Biochemist: How does the starting nanobody sit on its target, an alkaline proteinase inhibitor/Omp19 domain-containing protein from an Alphaproteobacteria bacterium?

Target: MRFGTTALLVLLGGGATLAQAPLDLDAVDPAMVADFLGDWTILNADGSKSCKVTLSREPTIGGMVIDIDPDCGKAFPVMNGVASWRLLEDWEIVLADATKKSLIHFTTPDNAYVAEPEMDGITTIVKMGSGLEN

Starting nanobody: QVQLVESGGGSVQAGGSLRLSCAASGYTSDILTMAWFRQAPGKGDERVAVIIIALGRTNYADSVKGRFTISQDNAKNTVYLQMNSLKPEDTALYYCASLGPGGITDADWNWGQGTQVTVSS

Predicted complex (target, then binder):
Amino acid sequence: MRFGTTALLVLLGGGATLAQAPLDLDAVDPAMVADFLGDWTILNADGSKSCKVTLSREPTIGGMVIDIDPDCGKAFPVMNGVASWRLLEDWEIVLADATKKSLIHFTTPDNAYVAEPEMDGITTIVKMGSGLEN
Amino acid sequence: QVQLVESGGGSVQAGGSLRLSCAASGYTSDILTMAWFRQAPGKGDERVAVIIIALGRTNYADSVKGRFTISQDNAKNTVYLQMNSLKPEDTALYYCASLGPGGITDADWNWGQGTQVTVSS
């Protein structure tokens, strides 16, 4: 591999699927991870249903600790199965169940975290403190 | 507590325009969603426009799509409803509402007092 630059660029696979790998939290700026920590709101398409979750850095089975308001399952029954959260290499948020299976991905186009799949009408997660406040 | 004060209602001829304002005060950092509702005589409440504040994402009832626009001015803690091409069936009490995180039902909304819009033929 005296000069594998061209081959290495090709071996990076054009980046098409790198978004699925877990983020290496020890390899990135801790301040960027810290921006994800704290209170978030899960909401439906028109914002008429929502519930609060808290994302923590503390490790647990399947990722990191998520605290879910007790009433989240009333708004969105799938939330009763969520046991952890994690970040992917492209900074997507994943909510996972007790078996570590991904339940919901939130992708980040244009600063909106759009849910895939859409379960129980969940479309978005937003960071708290983004209201009408100046 | 969030307090909502509507303004800008009035009478206008069909085809005209009005702009409603809803000024929010109090714990405005708790606002996730703002909406305009209307109640016409003899009809139930209709949610005509919604904005998710953090996202700027809007939704409209089919009855007003293309004619009404909801927008926000975060520096003034205010949302607006621009109503164009007004029709007599748009005559209603229009009221602003806000919803914080964890809201699930209509009872969870904070409601303004309303402003009357009357559209004459």
């Amino acid at each position: 591999m005296r000069f594998g630059t061209t081959a290495l660029l090709v071996l990076l696979g054009g980046g098409a699927t790198l978004a699925q790998a877990p983020l290496d939290l020890d390899a990135v700026d801790p301040a960027m991870v810290a921006d994800f920590l704290g209170d978030w709101t899960i909401l439906n398409a028109d914002g008429s249903k929502s519930c609060k979750v808290t994302l923590s850095r503390e490790p647990t089975i399947g990722g990191m600790v998520i605290d879910i308001d007790p009433d989240c399952g009333k708004a969105f029954p799938v939330m009763n199965g969520v046991a952890s959260w994690r970040l992917l290499e492209d900074w997507e948020i994943v909510l996972a169940d007790a078996t570590k299976k991904s339940l919901i991905h939130f992708t980040t186009p244009d600063n909106a975290y759009v849910a895939e799949p859409e379960m129980d009408g969940i479309t978005t997660i937003v960071k708290m403190g983004s209201g009408l406040e100046n | 507590q969030v307090q909502l004060v509507e303004s800008g209602g009035g009478s206008v001829q069909a085809g005209g325009s009005l702009r409603l304002s809803c000024a929010a005060s109090g714990y405005t950092s708790d606002i996730l969603t703002m909406a305009w509702f209307r109640q016409a005589p003899g009809k139930g409440d209709e949610r005509v426009a919604v904005i998710i504040i953090a996202l700027g994402r809007t939704n409209y009832a089919d009855s007003v799509k293309g004619r009404f626009t909801i927008s926000q001015d975060n520096a003034k803690n205010t949302v607006y409803l621009q109503m164009n091409s007004l029709k007599p069936e748009d005559t209603a009490l229009y009221y602003c509402a806000s919803l914080g995180p964890g809201g699930i039902t209509d009872a969870d909304w904070n409601w303004g007092q309303g402003t009357q819009v009357t559209v004459s033929s």

Structural biologist: All structures and outcomes here are computed predictions rather than measurements. Numbering runs sequentially along each chain. The binder's CDR loops gather around target residues Ala45 to Ser50, with CDR3 hydrogen-bonding to the Ser50 strand. Binder framework residue Arg47 forms a salt bridge with target Asp46.

Biochemist: What does I31F do in CDR1?

Structural biologist: It scores far below the parent sequence, meaning the best design so far. Binder Ile31 has no stable target contact and the candidate cannot be placed reliably, so contacts don't explain the drop.

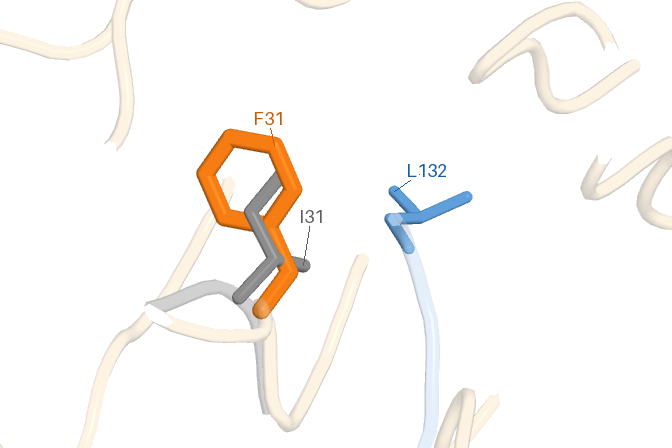
I31F near target Leu132, with the old side chain gray, the new one orange and target residues blue. Here and below, any dashes link polar atoms that lie close in one sampled model; the discussion ignores those that don't recur across predictions.

Biochemist: And L55D/G102L, in CDR2 and CDR3?

Structural biologist: The pair is expected to reduce affinity sharply, and its pose is uncertain. Binder Leu55 normally rests against target Val126, while the binder's Gly102 backbone hydrogen-bonds to target Ser50. Charge at a hydrophobic contact or bulk beside the strand could be responsible.

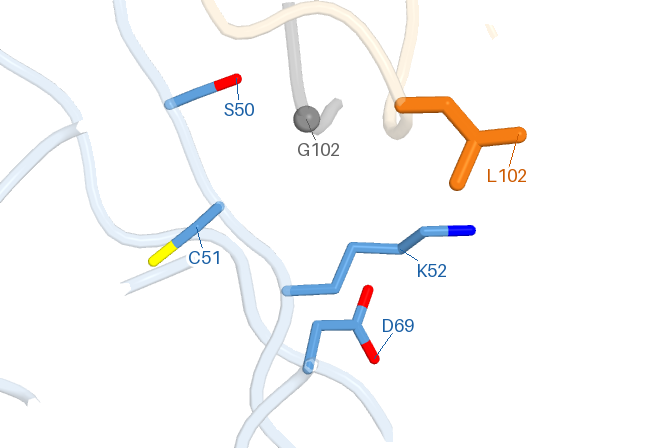
G102L, overlaid on the parent's pose, near target Ser50, Cys51, Lys52 and Asp69.

Biochemist: How about Y27I in CDR1?

Structural biologist: It scores about level with the parent sequence and isn't kept. Neither tyrosine nor isoleucine touches the target consistently.

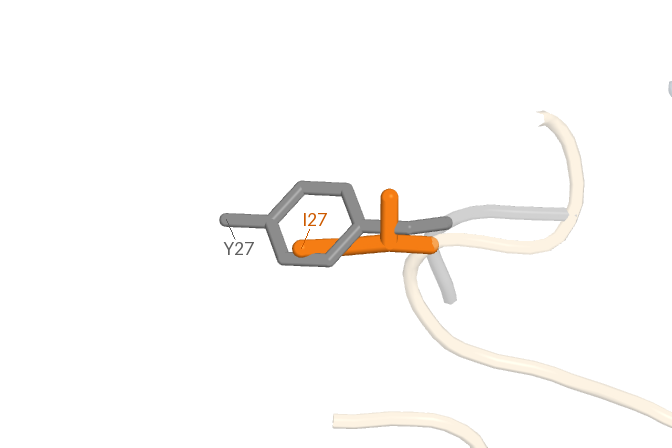
Y27I, with no target residue near enough to draw.

Biochemist: What about T33G in the same loop?

Structural biologist: This candidate scores far below the parent sequence, with no dependable pose. Binder Thr33 lies against target Gly47 and hydrogen-bonds to its backbone. Glycine has no side chain, so it probably gives up that close fit.

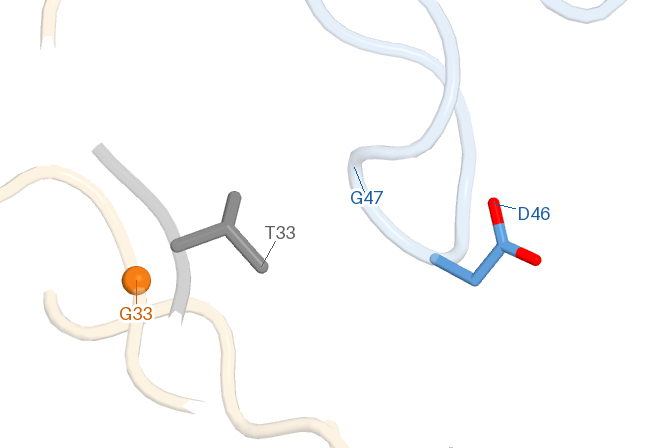
T33G beside target Asp46 and Gly47.

Biochemist: How does I52T/I104D fare?

Structural biologist: It is expected to reduce affinity greatly. In the parent sequence, CDR2's Ile52 contacts target Leu43, Asp46 and Gly47, and CDR3's Ile104 meets Ala75 on a target helix. Smaller, polar replacements may weaken this packing, though their placement is unresolved.

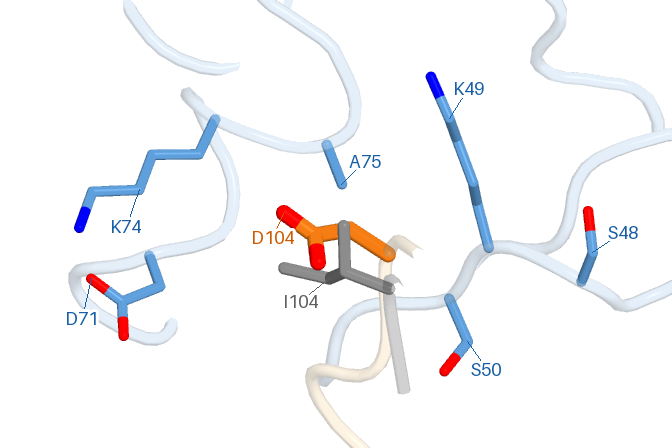
I104D near target Lys49, Asp71, Lys74 and Ala75.

Biochemist: And L55F/N59K/I104L?

Structural biologist: It scores far below the parent sequence and has no trustworthy pose. Binder Leu55 and Ile104 stay hydrophobic but change shape, while lysine may sacrifice binder Asn59's hydrogen bond to the target Ala45 backbone. These effects can't be separated.

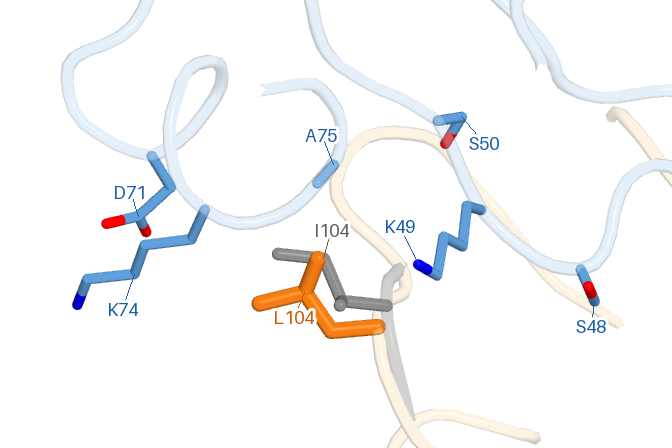
I104L near target Lys49, Asp71, Lys74 and Ala75.

Biochemist: What happens with Y27I/I104H?

Structural biologist: It scores above the parent sequence, and both mutations carry forward. Where binder Ile104 met only target Ala75, histidine also reaches target Lys49 and Lys74. Binder Ile27 just grazes target Asn134. Since Y27I alone changed little, histidine likely makes the difference here, perhaps because its polar ring suits a partly charged surface.

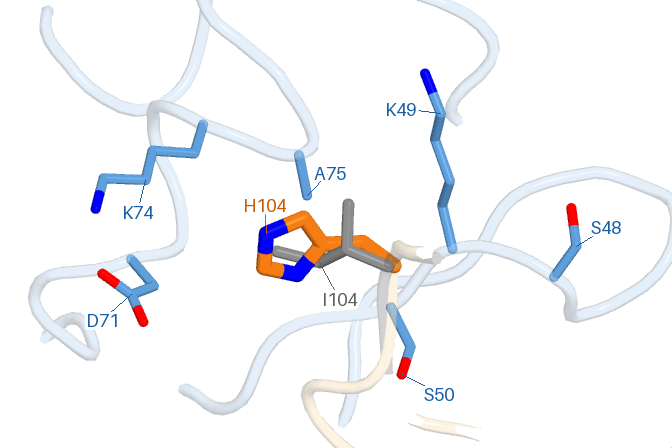
I104H near target Lys49, Asp71, Lys74 and Ala75.

Biochemist: What does G102P do in CDR3?

Structural biologist: It is expected to reduce affinity substantially. Proline lacks a backbone NH, and this position's hydrogen bond to target Ser50 disappears. The ring instead contacts target Thr41, Cys51, Lys52 and Met128. Meanwhile, binder Pro101 loses target Thr41 and Lys52, and binder Ile52 loses target Leu43. In this parent sequence, the rearrangement apparently costs more than new hydrogen bonds from binder Gly103 and Asp106 repay.

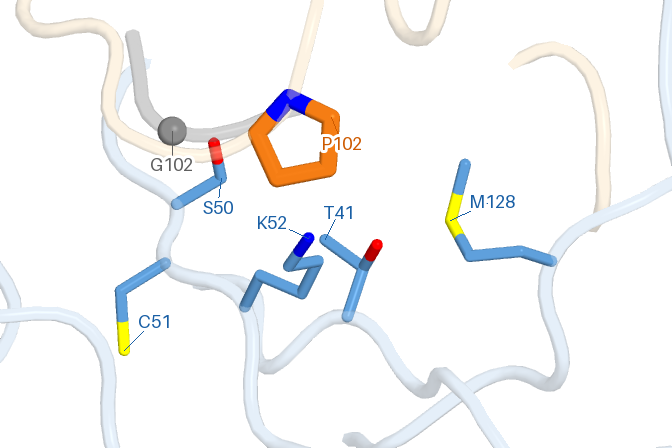
G102P among target Thr41, Ser50, Cys51, Lys52 and Met128.

Biochemist: And S29A/G103P?

Structural biologist: That scores far below the parent sequence, with no clear placement. Binder Ser29 and Gly103 normally form backbone-to-backbone hydrogen bonds with target Leu132 and Ser50, respectively. Proline could disrupt the strand pairing, though alanine may contribute too.

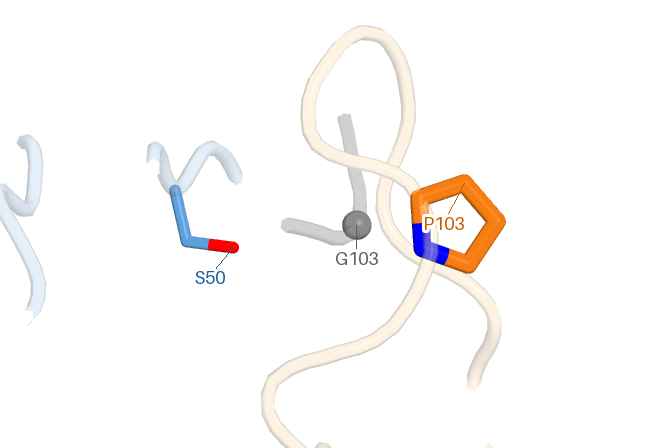
G103P beside target Ser50.

Biochemist: How about R57H/L99W/P101I?

Structural biologist: Together they are expected to reduce affinity steeply. Binder Arg57 ordinarily hydrogen-bonds to target Thr123, binder Leu99 touches target Ser48, and binder Pro101 nestles against target Thr41, Lys52 and Met128. Shorter reach, crowding or a looser loop might matter, but the new pose is unreliable.

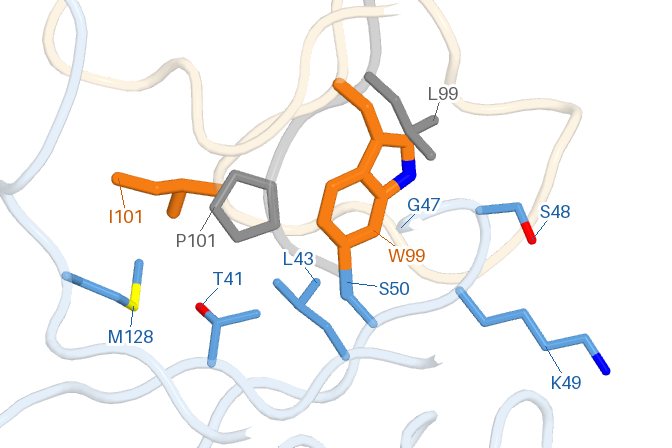
L99W/P101I near target Thr41, Ser48, Ser50 and Met128.

Biochemist: What about G100E in CDR3?

Structural biologist: It is expected to enhance affinity and joins the parent sequence. Glutamate, like glycine, only brushes target Ser50. Elsewhere, binder Asp30 gains contact with target Met128 and a hydrogen bond to the target Gly129 backbone, while binder Gly103 adds a bond to target Ser50. The benefit may therefore be indirect, through a less flexible CDR3.

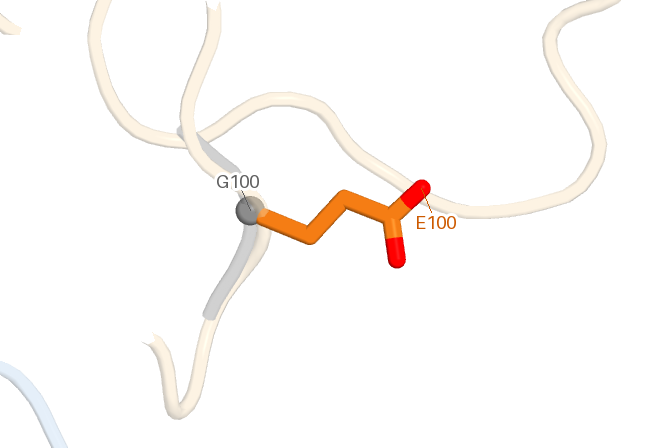
G100E, with no target residue close enough to show.

Biochemist: How does I52T/L99M/G103E do?

Structural biologist: It scores far below the parent sequence, and its position on the target is unclear. The mutations alter binder residues that contact target Leu43, Asp46, Gly47 and Ser48 or bond to target Ser50. Poorer packing or losing glycine's backbone freedom could each hurt.

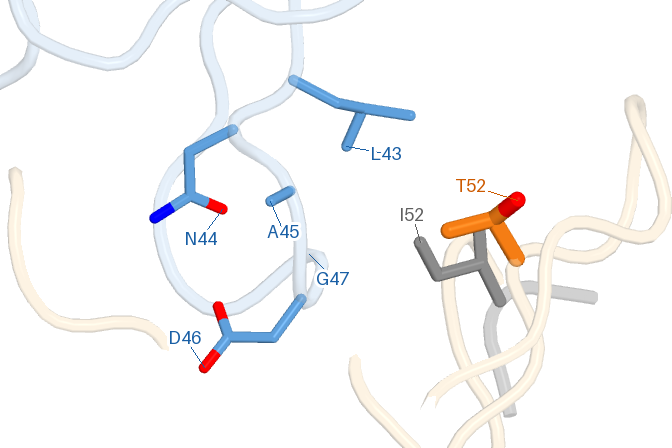
I52T beside target residues Leu43 through Gly47.

Biochemist: And L32V/G102P/H104I?

Structural biologist: This candidate scores above the parent sequence and replaces it. CDR1's Val32 keeps leucine's contact with target Thr41 and adds target Leu43. Binder Pro102 trades the target Ser50 bond for packing against target Asp71. Restored binder Ile104 retains histidine's current contacts with target Asp71, Lys74 and Ala75, but loses Lys49. Binder Asp30 and Ile31 also gain hydrogen bonds to the target backbone at Gly131 and Leu132. No single mutation earns the credit, but G102P alone scored poorly, so its effect seems to depend on the surrounding sequence.

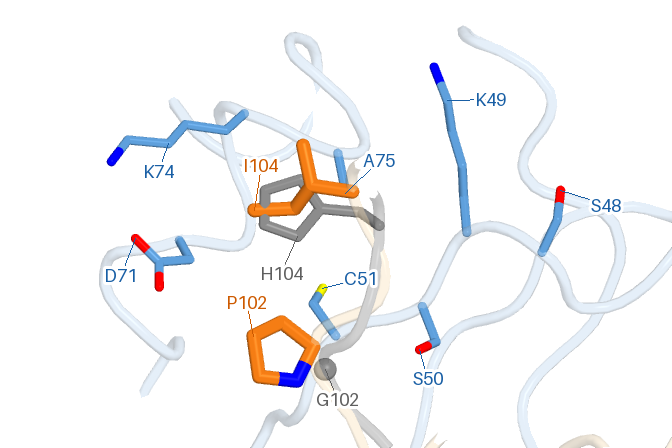
G102P/H104I near target Ser50, Asp71, Lys74 and Ala75.

Biochemist: What comes of R57G/P101M/G103P?

Structural biologist: It is expected to reduce affinity heavily, and no convincing pose emerges. Binder Arg57 only skims the target, but binder Pro101 sits against target Thr41 and Cys51, and binder Gly103 bonds to target Ser50. Disturbing those CDR3 contacts is a plausible cause.

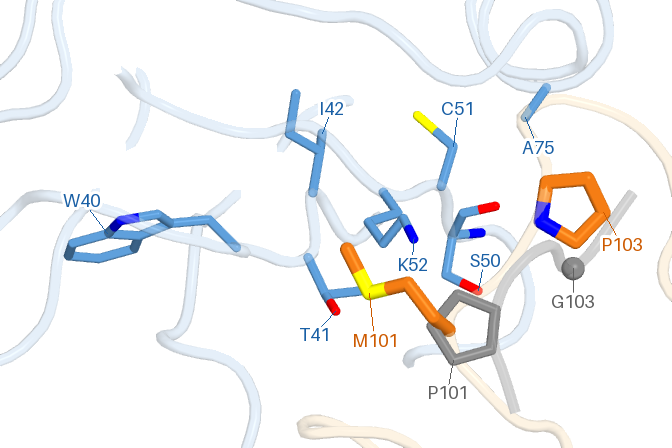
P101M/G103P, overlaid on the parent's pose, near target Thr41, Ser50, Cys51 and Lys52.

Biochemist: And V32L/R57F/P102G?

Structural biologist: It scores far below the parent sequence. Binder Leu32 adds target Val126, binder Gly102 regains its bond to target Ser50, and binder Phe57 grazes target Ala112 instead of Ala45 and Thr123. Binder Pro101 swaps target Cys51 for Lys52, and binder Asp30 loses its packing against target Gly131. These mixed changes don't readily explain so large a drop.

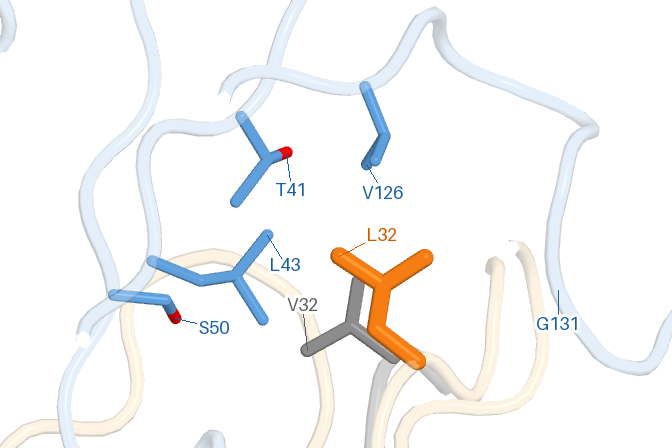
V32L near target Thr41, Leu43 and Val126.

Biochemist: Which design is best overall?

Structural biologist: The one carrying Y27I/L32V/G100E/G102P, which scores far above the start and has a confidently predicted interface.

Final nanobody: QVQLVESGGGSVQAGGSLRLSCAASGITSDIVTMAWFRQAPGKGDERVAVIIIALGRTNYADSVKGRFTISQDNAKNTVYLQMNSLKPEDTALYYCASLEPPGITDADWNWGQGTQVTVSS

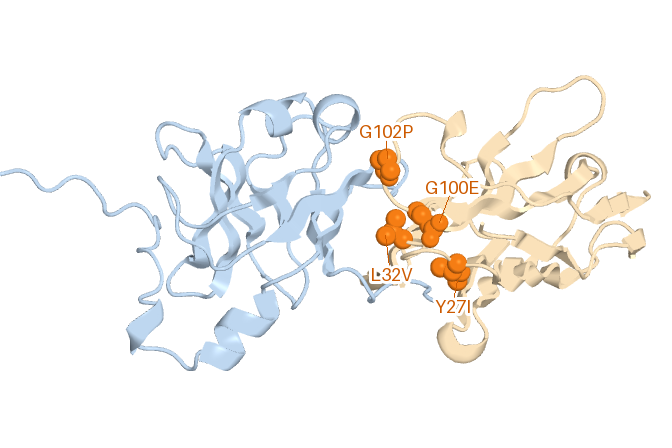
The final complex, with the target pale blue, the binder pale orange and side chains differing from the start as orange spheres.

Biochemist: What does this target want from a binder?

Structural biologist: The predictions favor a close fit around the target's Asp46 to Ser50 segment. On the binder, that means small, polar Thr33, positive Arg47, hydrophobic Ile52 and Leu99, and Gly103 for backbone pairing. Binder Val32 and Pro101 provide compact packing against target Thr41, and binder Glu100 seems to help indirectly. At binder position 104, histidine or isoleucine can meet the target helix, while proline at 102 suits only some backgrounds. Binder Ile27, Asp30 and Ile31 hold the target's C-terminal tail through packing and hydrogen bonds to its backbone.

The predictions disfavor phenylalanine at binder position 31 and glycine at 33. Replacing binder Ile52, Leu55, Arg57, Leu99, Pro101 or Gly103 also looks risky, although that evidence comes only from combined mutations.